# Interface substitutions in a minibinder against ribosomal protein bS16

The starting design is a helical minibinder of 94 residues that lies against small ribosomal subunit protein bS16, mainly through its third and fourth helices.

Target sequence: MAAKIRLQRHGSKKRPFYFIVVADARSPRDGKFIQKLGTYNPLTIPATIELDRQKALEWLNKGATPTDTVRRILSFKGVLYLKHLLRGVKLGLFDEAAAMQKFTAWSAEHDEQIKKRTAKAIEERKAKRRVASAAPRRAAAPREESAPNATAEGNSE

Starting binder sequence: MSHRELVRALARFLRELAEEYPYMSKEEIYEAFDEFLDELGVSPEQLYDMEEAALEVILIMHYEDLLPEGPQEVAEIAALFLEFLQEKMEEAEQ

Predicted complex (target, then binder):
């Protein structure tokens, strides 16, 4: 059986809500699944992710393949980092206690960065809304973009 | 079209639309969505792929600062885009 970790749509038409699920690759996207790992609400600011990290990690170790979007969720929630740390324990680079201290530190810093970005985004929106309500709409000239890759280059094993 | 190509195209589109968004009616926004899908040649069986791309764009916008302009506006437009896609999927099933 080829297991996938993917998003399954729930909620209503105007308020979509997603389950993060393990399912057979051949199952319809919104059909039966093997296990629910969590939820993704794309409509909150910031978007809300609830995830059972331990079960997600267990399925990754069994060879379940996440979609690209789910992989980004797993990276964001630290599952991929935890996997990396536990491999370090297996290789004797440090013990489990040290690995969990590293993960806890990462998680605390990660949470603070999200708060900072969210607060910055809220303030930028307020400033932009004040300008938009004060000035008439105008066509913006296209800007040249040297767009960097949206995804940081990452190797996952 | 690959998932990464859809994500990139959608992110660019939503950024450009965000500049006009405060001055557009819902009908005008939906027309822009239709034009976007037509320009990309998105067929009805690719609507699920486009939905997946939209969900990733929302993650990028909130957590990676890759869309620096008005993440609240982009989130609002992305929510309308998800609704629009659902309507398109329902039409395709009929």
């Amino acid at each position: 059986m080829a297991a996938k970790i993917r998003l399954q749509r729930h909620g209503s038409k105007k308020r979509p809500f997603y389950f993060i699920v393990v399912a057979d690759a051949r199952s319809p996207r919104d059909g039966k699944f093997i296990q629910k790992l969590g939820t993704y609400n794309p409509l909150t600011i910031p978007a809300t992710i609830e995830l059972d990290r331990q079960k997600a990690l267990e399925w990754l170790n069994k060879g379940a393949t996440p979609t690209d979007t789910v992989r980004r969720i797993l990276s964001f929630k630290g599952v991929l980092y935890l996997k990396h740390l536990l491999r370090g324990v297996k290789l004797g680079l440090f013990d489990e206690a040290a690995a969990m201290q590293k993960f806890t530190a990462w998680s605390a810093e990660h949470d603070e960065q999200i708060k900072k970005r969210t607060a910055k985004a809220i303030e930028e929106r307020k400033a932009k809304r004040r300008v938009a309500s004060a000035a008439p709409r105008r066509a913006a000239a296209p800007r040249e973009e040297s767009a960097p890759n949206a995804t940081a280059e990452g190797n996952s094993e | 079209m690959s998932h990464r190509e859809l994500v990139r195209a959608l992110a660019r589109f939503l950024r450009e639309l965000a500049e006009e968004y405060p001055y557009m009616s819902k009908e005008e926004i939906y027309e822009a969505f239709d034009e976007f899908l037509d320009e990309l040649g998105v067929s009805p069986e690719q609507l699920y792929d486009m939905e997946e791309a939209a969900l990733e764009v929302i993650l990028i916008m909130h957590y990676e600062d890759l869309l620096p302009e008005g993440p609240q506006e982009v989130a609002e437009i992305a929510a309308l885009f998800l609704e629009f896609l659902q309507e398109k999927m329902e039409e395709a099933e009929q």

Helix 3 sets glutamates against the target's R9, R29 and R72, and leucines against a nonpolar surface around the target's Y40. Helix 4 reaches the target's R125 at one end and K13 at the other. All structures here are predicted, and the binding outcomes are computed from them, not measured. Each mutant is made from the running best and compared with it.

## The arginine contacts

Predicted affinity for the E51I, Q72E mutant goes down sharply. Binder E51 had formed salt bridges with target R9 and R29 and a hydrogen bond with Y18, while binder Q72 lay against target I45 and R125. The mutant has no reliable pose. Isoleucine cannot pair with arginine, a plausible cause, although the two substitutions cannot be separated.

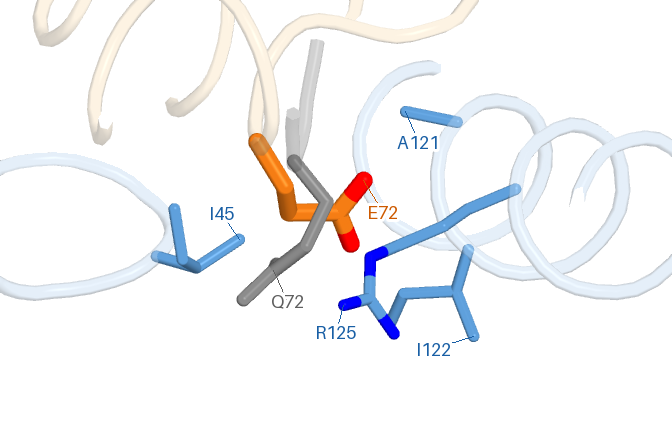
Q72E near target I45 and R125, overlaid on the earlier pose, with the old side chain gray, the new one orange and target residues blue. Each close-up shows one of several predicted models, with close polar atoms joined by dashes; the text counts only contacts that most of the models share.

The E51W, Q72W, Q86E mutant is a much weaker predicted binder than the running best. Again the model cannot place it with confidence. Besides removing the charge at position 51, it alters binder Q86, a hydrogen-bond partner of target R9. Both mutants so far suggest a need for E51, but both also change Q72.

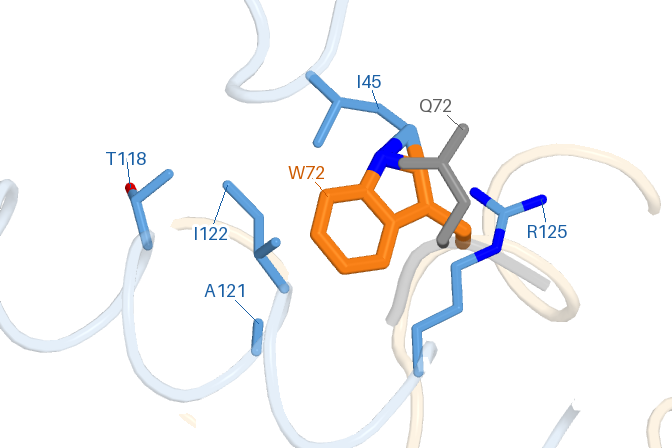
Q72W with target I45, I122 and R125.

Under R4V and D65I, computed affinity goes down. Binder R4 only grazed target D68, and the loop residue D65 rested on target R117. Neither replacement keeps a steady contact, so these nonpolar side chains appear to offer nothing in return.

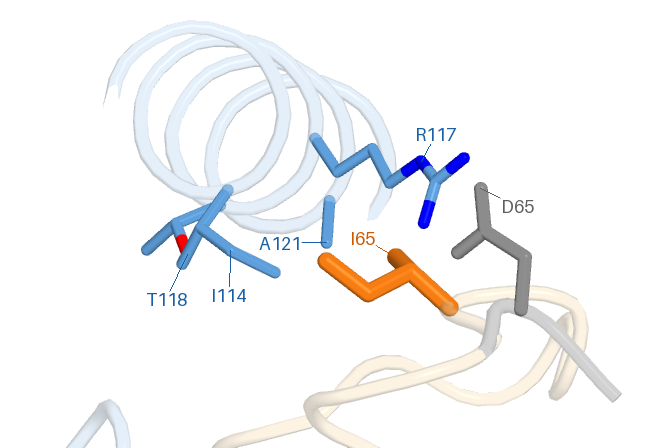
D65I with target I114, R117 and T118.

Predicted affinity for the R15H, I60T, Q86D mutant falls steeply. Binder position 15 has no steady contact before or after, and threonine at 60 all but loses isoleucine's packing on target R72. Binder D86 trades glutamine's hydrogen bond to target R9 and packing on R9 and K13 for a salt bridge with R9. The pose shifts, and binder E52 loses its hydrogen bond to target T67. A new salt bridge evidently does not guarantee a better interface.

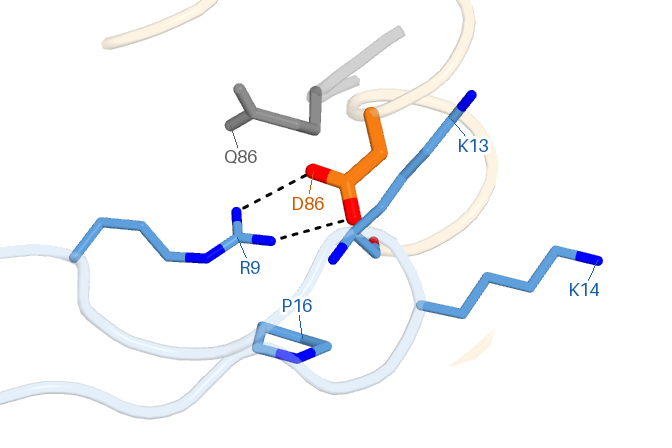
Q86D with target R9, K13 and P16.

## Helix 3 and its surroundings

The H62Q, D65G mutant is a stronger predicted binder and becomes the running best. At the end of helix 3, Q62 keeps histidine's hydrogen bond to the backbone of target A47 and its packing on P46, but gives up packing on I45 and A47. Binder G65 scarcely reaches target R117. The contacts do not explain the gain, though glycine may let the loop turn more easily, which isoleucine would not.

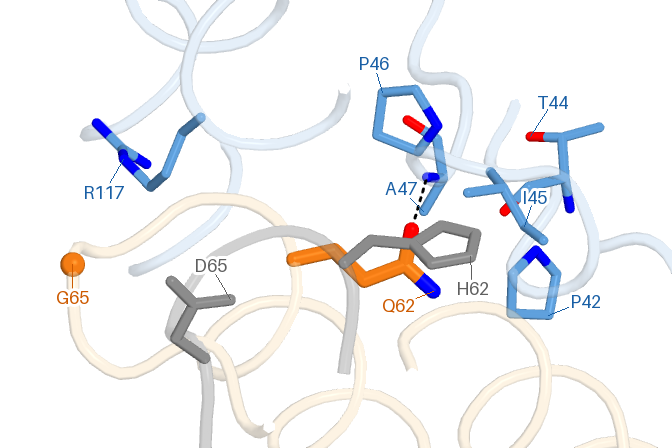
H62Q and D65G with target P46, A47 and R117.

Under L47R, modelled affinity drops. Neither side chain at this binder position touches the target steadily, and binder E87 even gains a salt bridge with target K13. The cause may be indirect: leucine could support the binder's fold, or added positive charge could suit this basic target poorly.

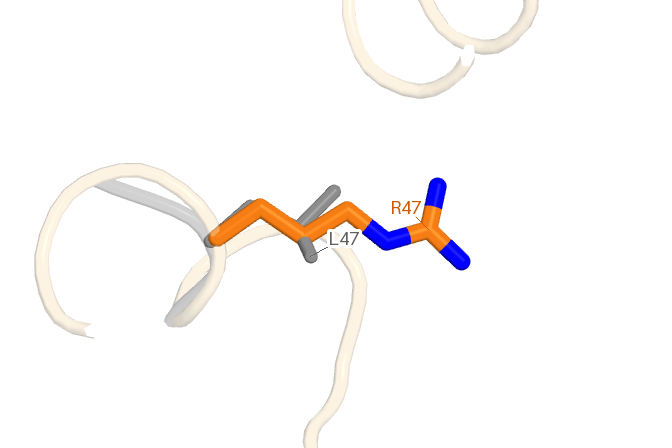
L47R, with no target residue close enough to be drawn.

Predicted affinity for the Y30M, Y48Q, Y63Q mutant goes up, and all three substitutions are carried forward. Binder position 30 makes no steady contact, and Q48 lies against target R29 as the tyrosine did. Binder Q63 keeps its packing on target F76 and a backbone hydrogen bond with R117, but loses contact with A47 and I114. Elsewhere, binder L82 gains a backbone hydrogen bond with target R9. These tyrosines appear dispensable, though no single replacement can take the credit.

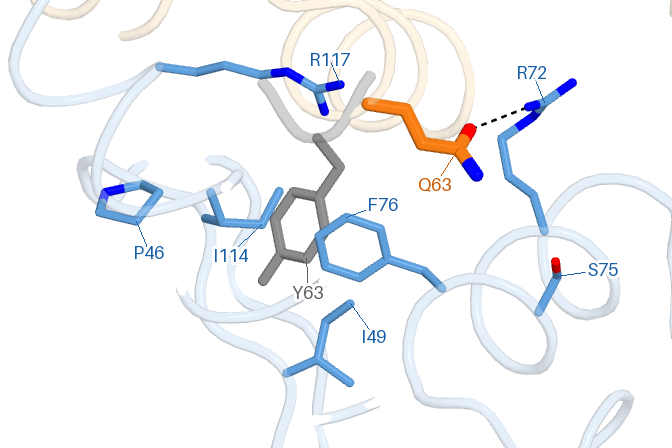
Y63Q with target R72, F76, I114 and R117.

The K26V mutant is expected to bind far more weakly than the running best. Binder K26, in helix 2, sat near target K14, so removing this like charge might have seemed helpful. Valine makes no steady contact, the pose shifts, and distant contacts disappear, including those of binder P71 with target I45 and A121. The local chemistry does not account for this.

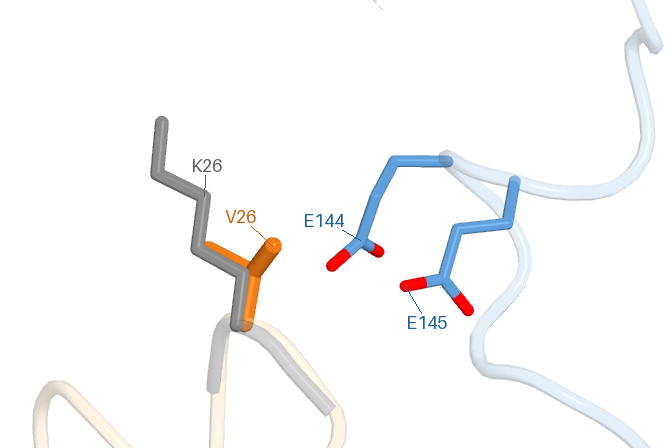
K26V near target E144 and E145, with the old binder laid onto the new pose.

Under L47R, now tried on the newer running best, predicted affinity goes down severely. The leucine still had no steady target contact, yet the mutant has no dependable pose. Losses on two backgrounds strengthen the case for an indirect role.

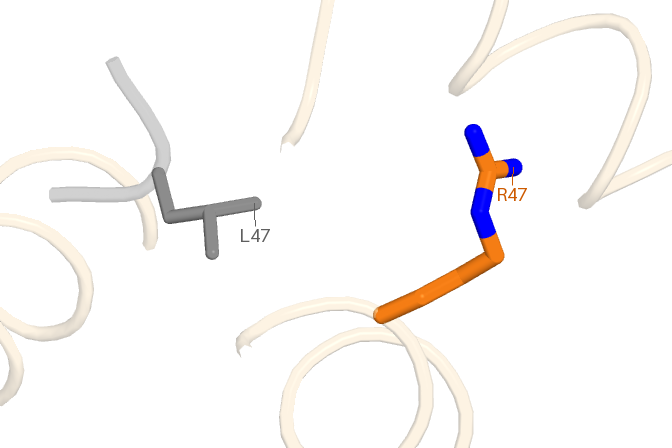
L47R overlaid on the earlier pose, with no target residue in drawing range.

Computed affinity for the L67Y mutant rises, making it the running best. In the loop after helix 3, leucine only brushed target A121, whereas tyrosine packs against it. This substitution stands alone, so the gain belongs to it, probably because the longer ring reaches the small exposed side chain on the target's helix.

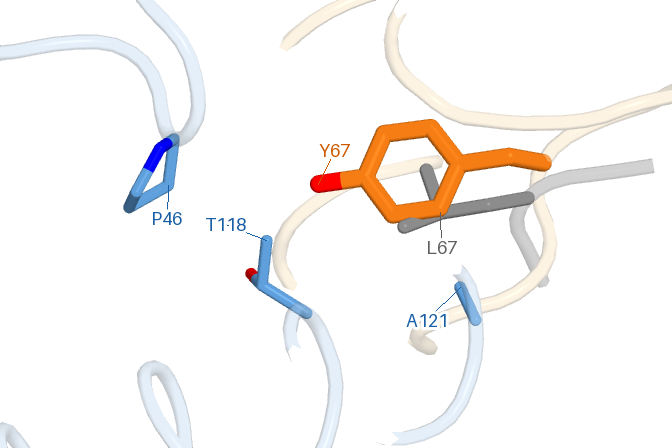
L67Y with target P46, T118 and A121.

## Helix 4 and the central contacts

The E73D, A79T, E83D mutant is a much weaker predicted binder than the running best. The shorter acids retain only part of their contacts: binder D73 keeps the salt bridge with target R125 but not the packing, and binder D83 touches target K14 but no longer K13. Binder T79 still meets target L43, while binder I58 leaves target P42. Side-chain length may matter here as well as charge.

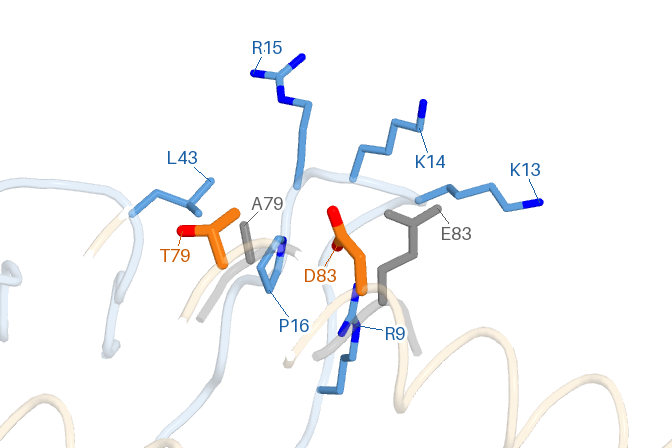
E83D and A79T with target K13, K14 and L43.

Under L59D, A79P and E87D, modelled affinity falls a long way. Binder L59 had packed on target Y40, R72 and I73, and aspartate replaces all this with a salt bridge to R72. Binder P79 stays against target L43, and binder D87 adds a salt bridge with target K13, but the pose shifts. A charge in a nonpolar site and a proline within a helix are both likely liabilities.

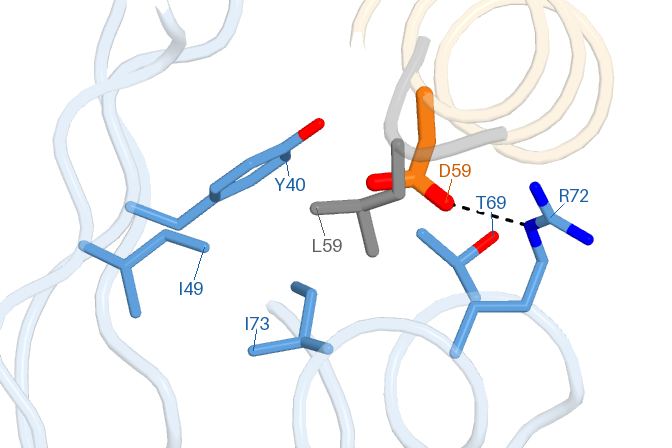
L59D with target Y40, R72 and I73.

Predicted affinity for the A79I mutant goes down sharply. Isoleucine contacts target L43 as alanine did, but the pose moves, separating binder I58 from target P42 and binder P71 from target A121. The site probably has little room, which would also fit the mutants carrying threonine and proline there.

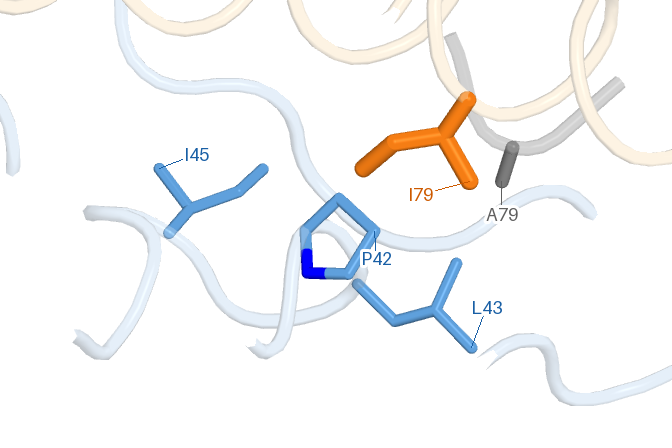
A79I with target P42, L43 and I45, the old binder laid onto the new pose.

The R4A, E52S, P71L mutant is expected to bind much less well than the running best. Alanine removes a like charge near target R72. Binder S52 keeps hydrogen bonds with target T69 but loses glutamate's packing there and its bond to T67. Binder L71 leaves the proline's place on target A121 and I122 and only skims E124. The pose shifts, plausibly because both helices lose support.

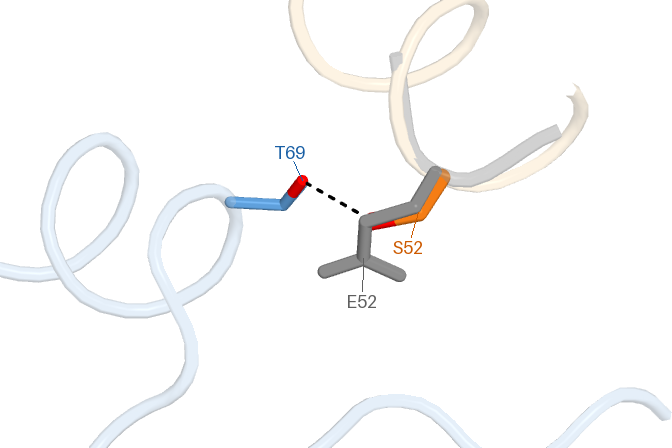
E52S beside target T69, with the old binder laid onto the new pose.

Under E69D and Q72M, computed affinity declines steeply. Binder E69 had lightly touched target R125 and K128, and aspartate holds neither. Methionine at binder position 72 makes only faint contact with target I45, where glutamine packed, and binder P71 loses target I122. These changes seem modest for so large a fall.

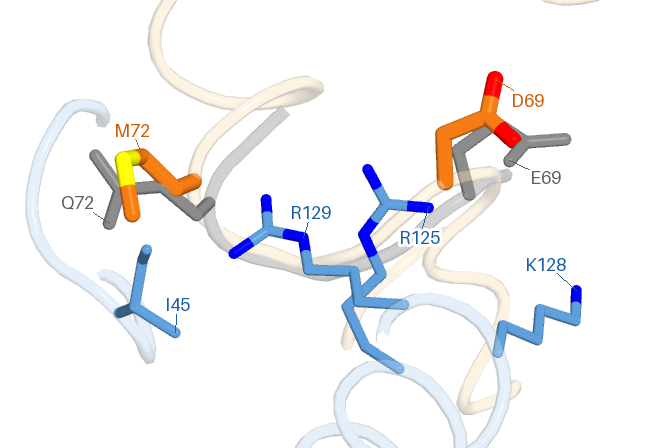
Q72M and E69D with target I45, R125 and K128.

## The threonine site

Predicted affinity for the E52I, E56A, E64M mutant drops greatly, and no credible pose remains. Binder E52 had hydrogen-bonded to target T67 and T69, and binder E56 to target T69 while pairing with R72. Binder E64 only grazed target R117. The nonpolar replacements cannot supply these side-chain bonds, which probably explains the loss.

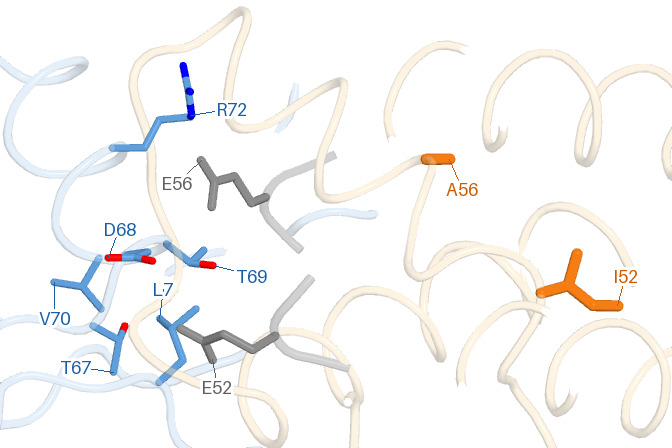
E52I and E56A with target T67, T69 and R72, overlaid on the earlier pose.

The E52K, E69Q mutant is a far weaker predicted binder than the running best. Binder K52 retains only the backbone hydrogen bond with target T69, and binder E56 loses its own bond to that threonine. Binder Q69 only skims target R125. Lysine cannot accept hydrogen bonds as glutamate does, a likely cost, although position 52 is never changed alone.

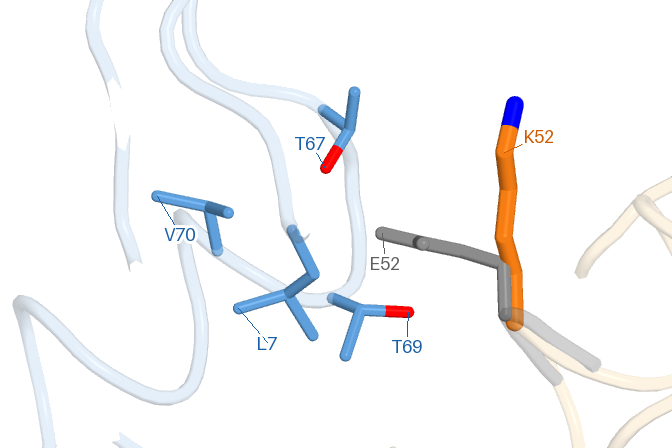
E52K with target L7, T67 and T69.

## The complete interface

The best design overall carries Y30M, Y48Q, H62Q, Y63Q, D65G and L67Y. Its interface is modelled with confidence, and its predicted binding is far stronger than that of the starting design.

Final binder sequence: MSHRELVRALARFLRELAEEYPYMSKEEIMEAFDEFLDELGVSPEQLQDMEEAALEVILIMQQEGLYPEGPQEVAEIAALFLEFLQEKMEEAEQ

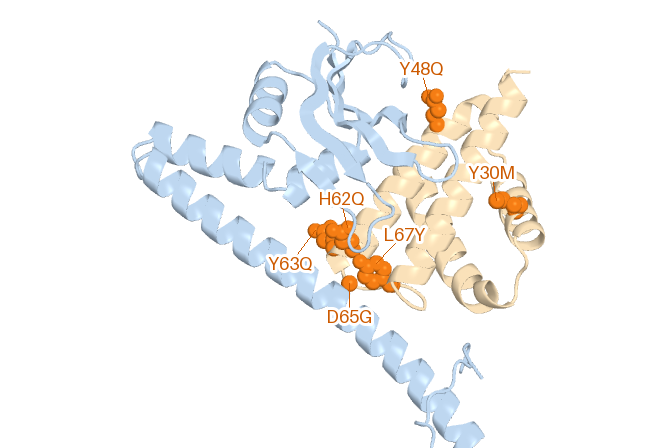
The final complex, with the target pale blue, the binder pale orange and side chains that differ from the start as orange spheres.

Against bS16, the predictions favor a nonpolar center bordered by long acidic side chains. Binder L55, I58 and L59 cover the target's Y40, P42 and I73. Glutamate suits binder position 51 against target R9 and R29, position 52 against T67 and T69, position 56 against R72, and position 73 against R125. Binder Q86 meets target R9, with glutamates at 83, 87 and 90 beside target K13. Much of this rests on combined substitutions, and L55, I58 and E90 are never varied.

At the end of helix 3, the predictions favor glutamines at binder positions 62 and 63 and glycine at 65, each introduced alongside other changes. Single substitutions give the clearest support to tyrosine at 67, alanine at 79, lysine at 26 and leucine at 47. The models argue against bulk facing target L43, charge in the nonpolar center, shortened or neutralized interface glutamates, and the assumption that a residue with no steady target contact is free to change.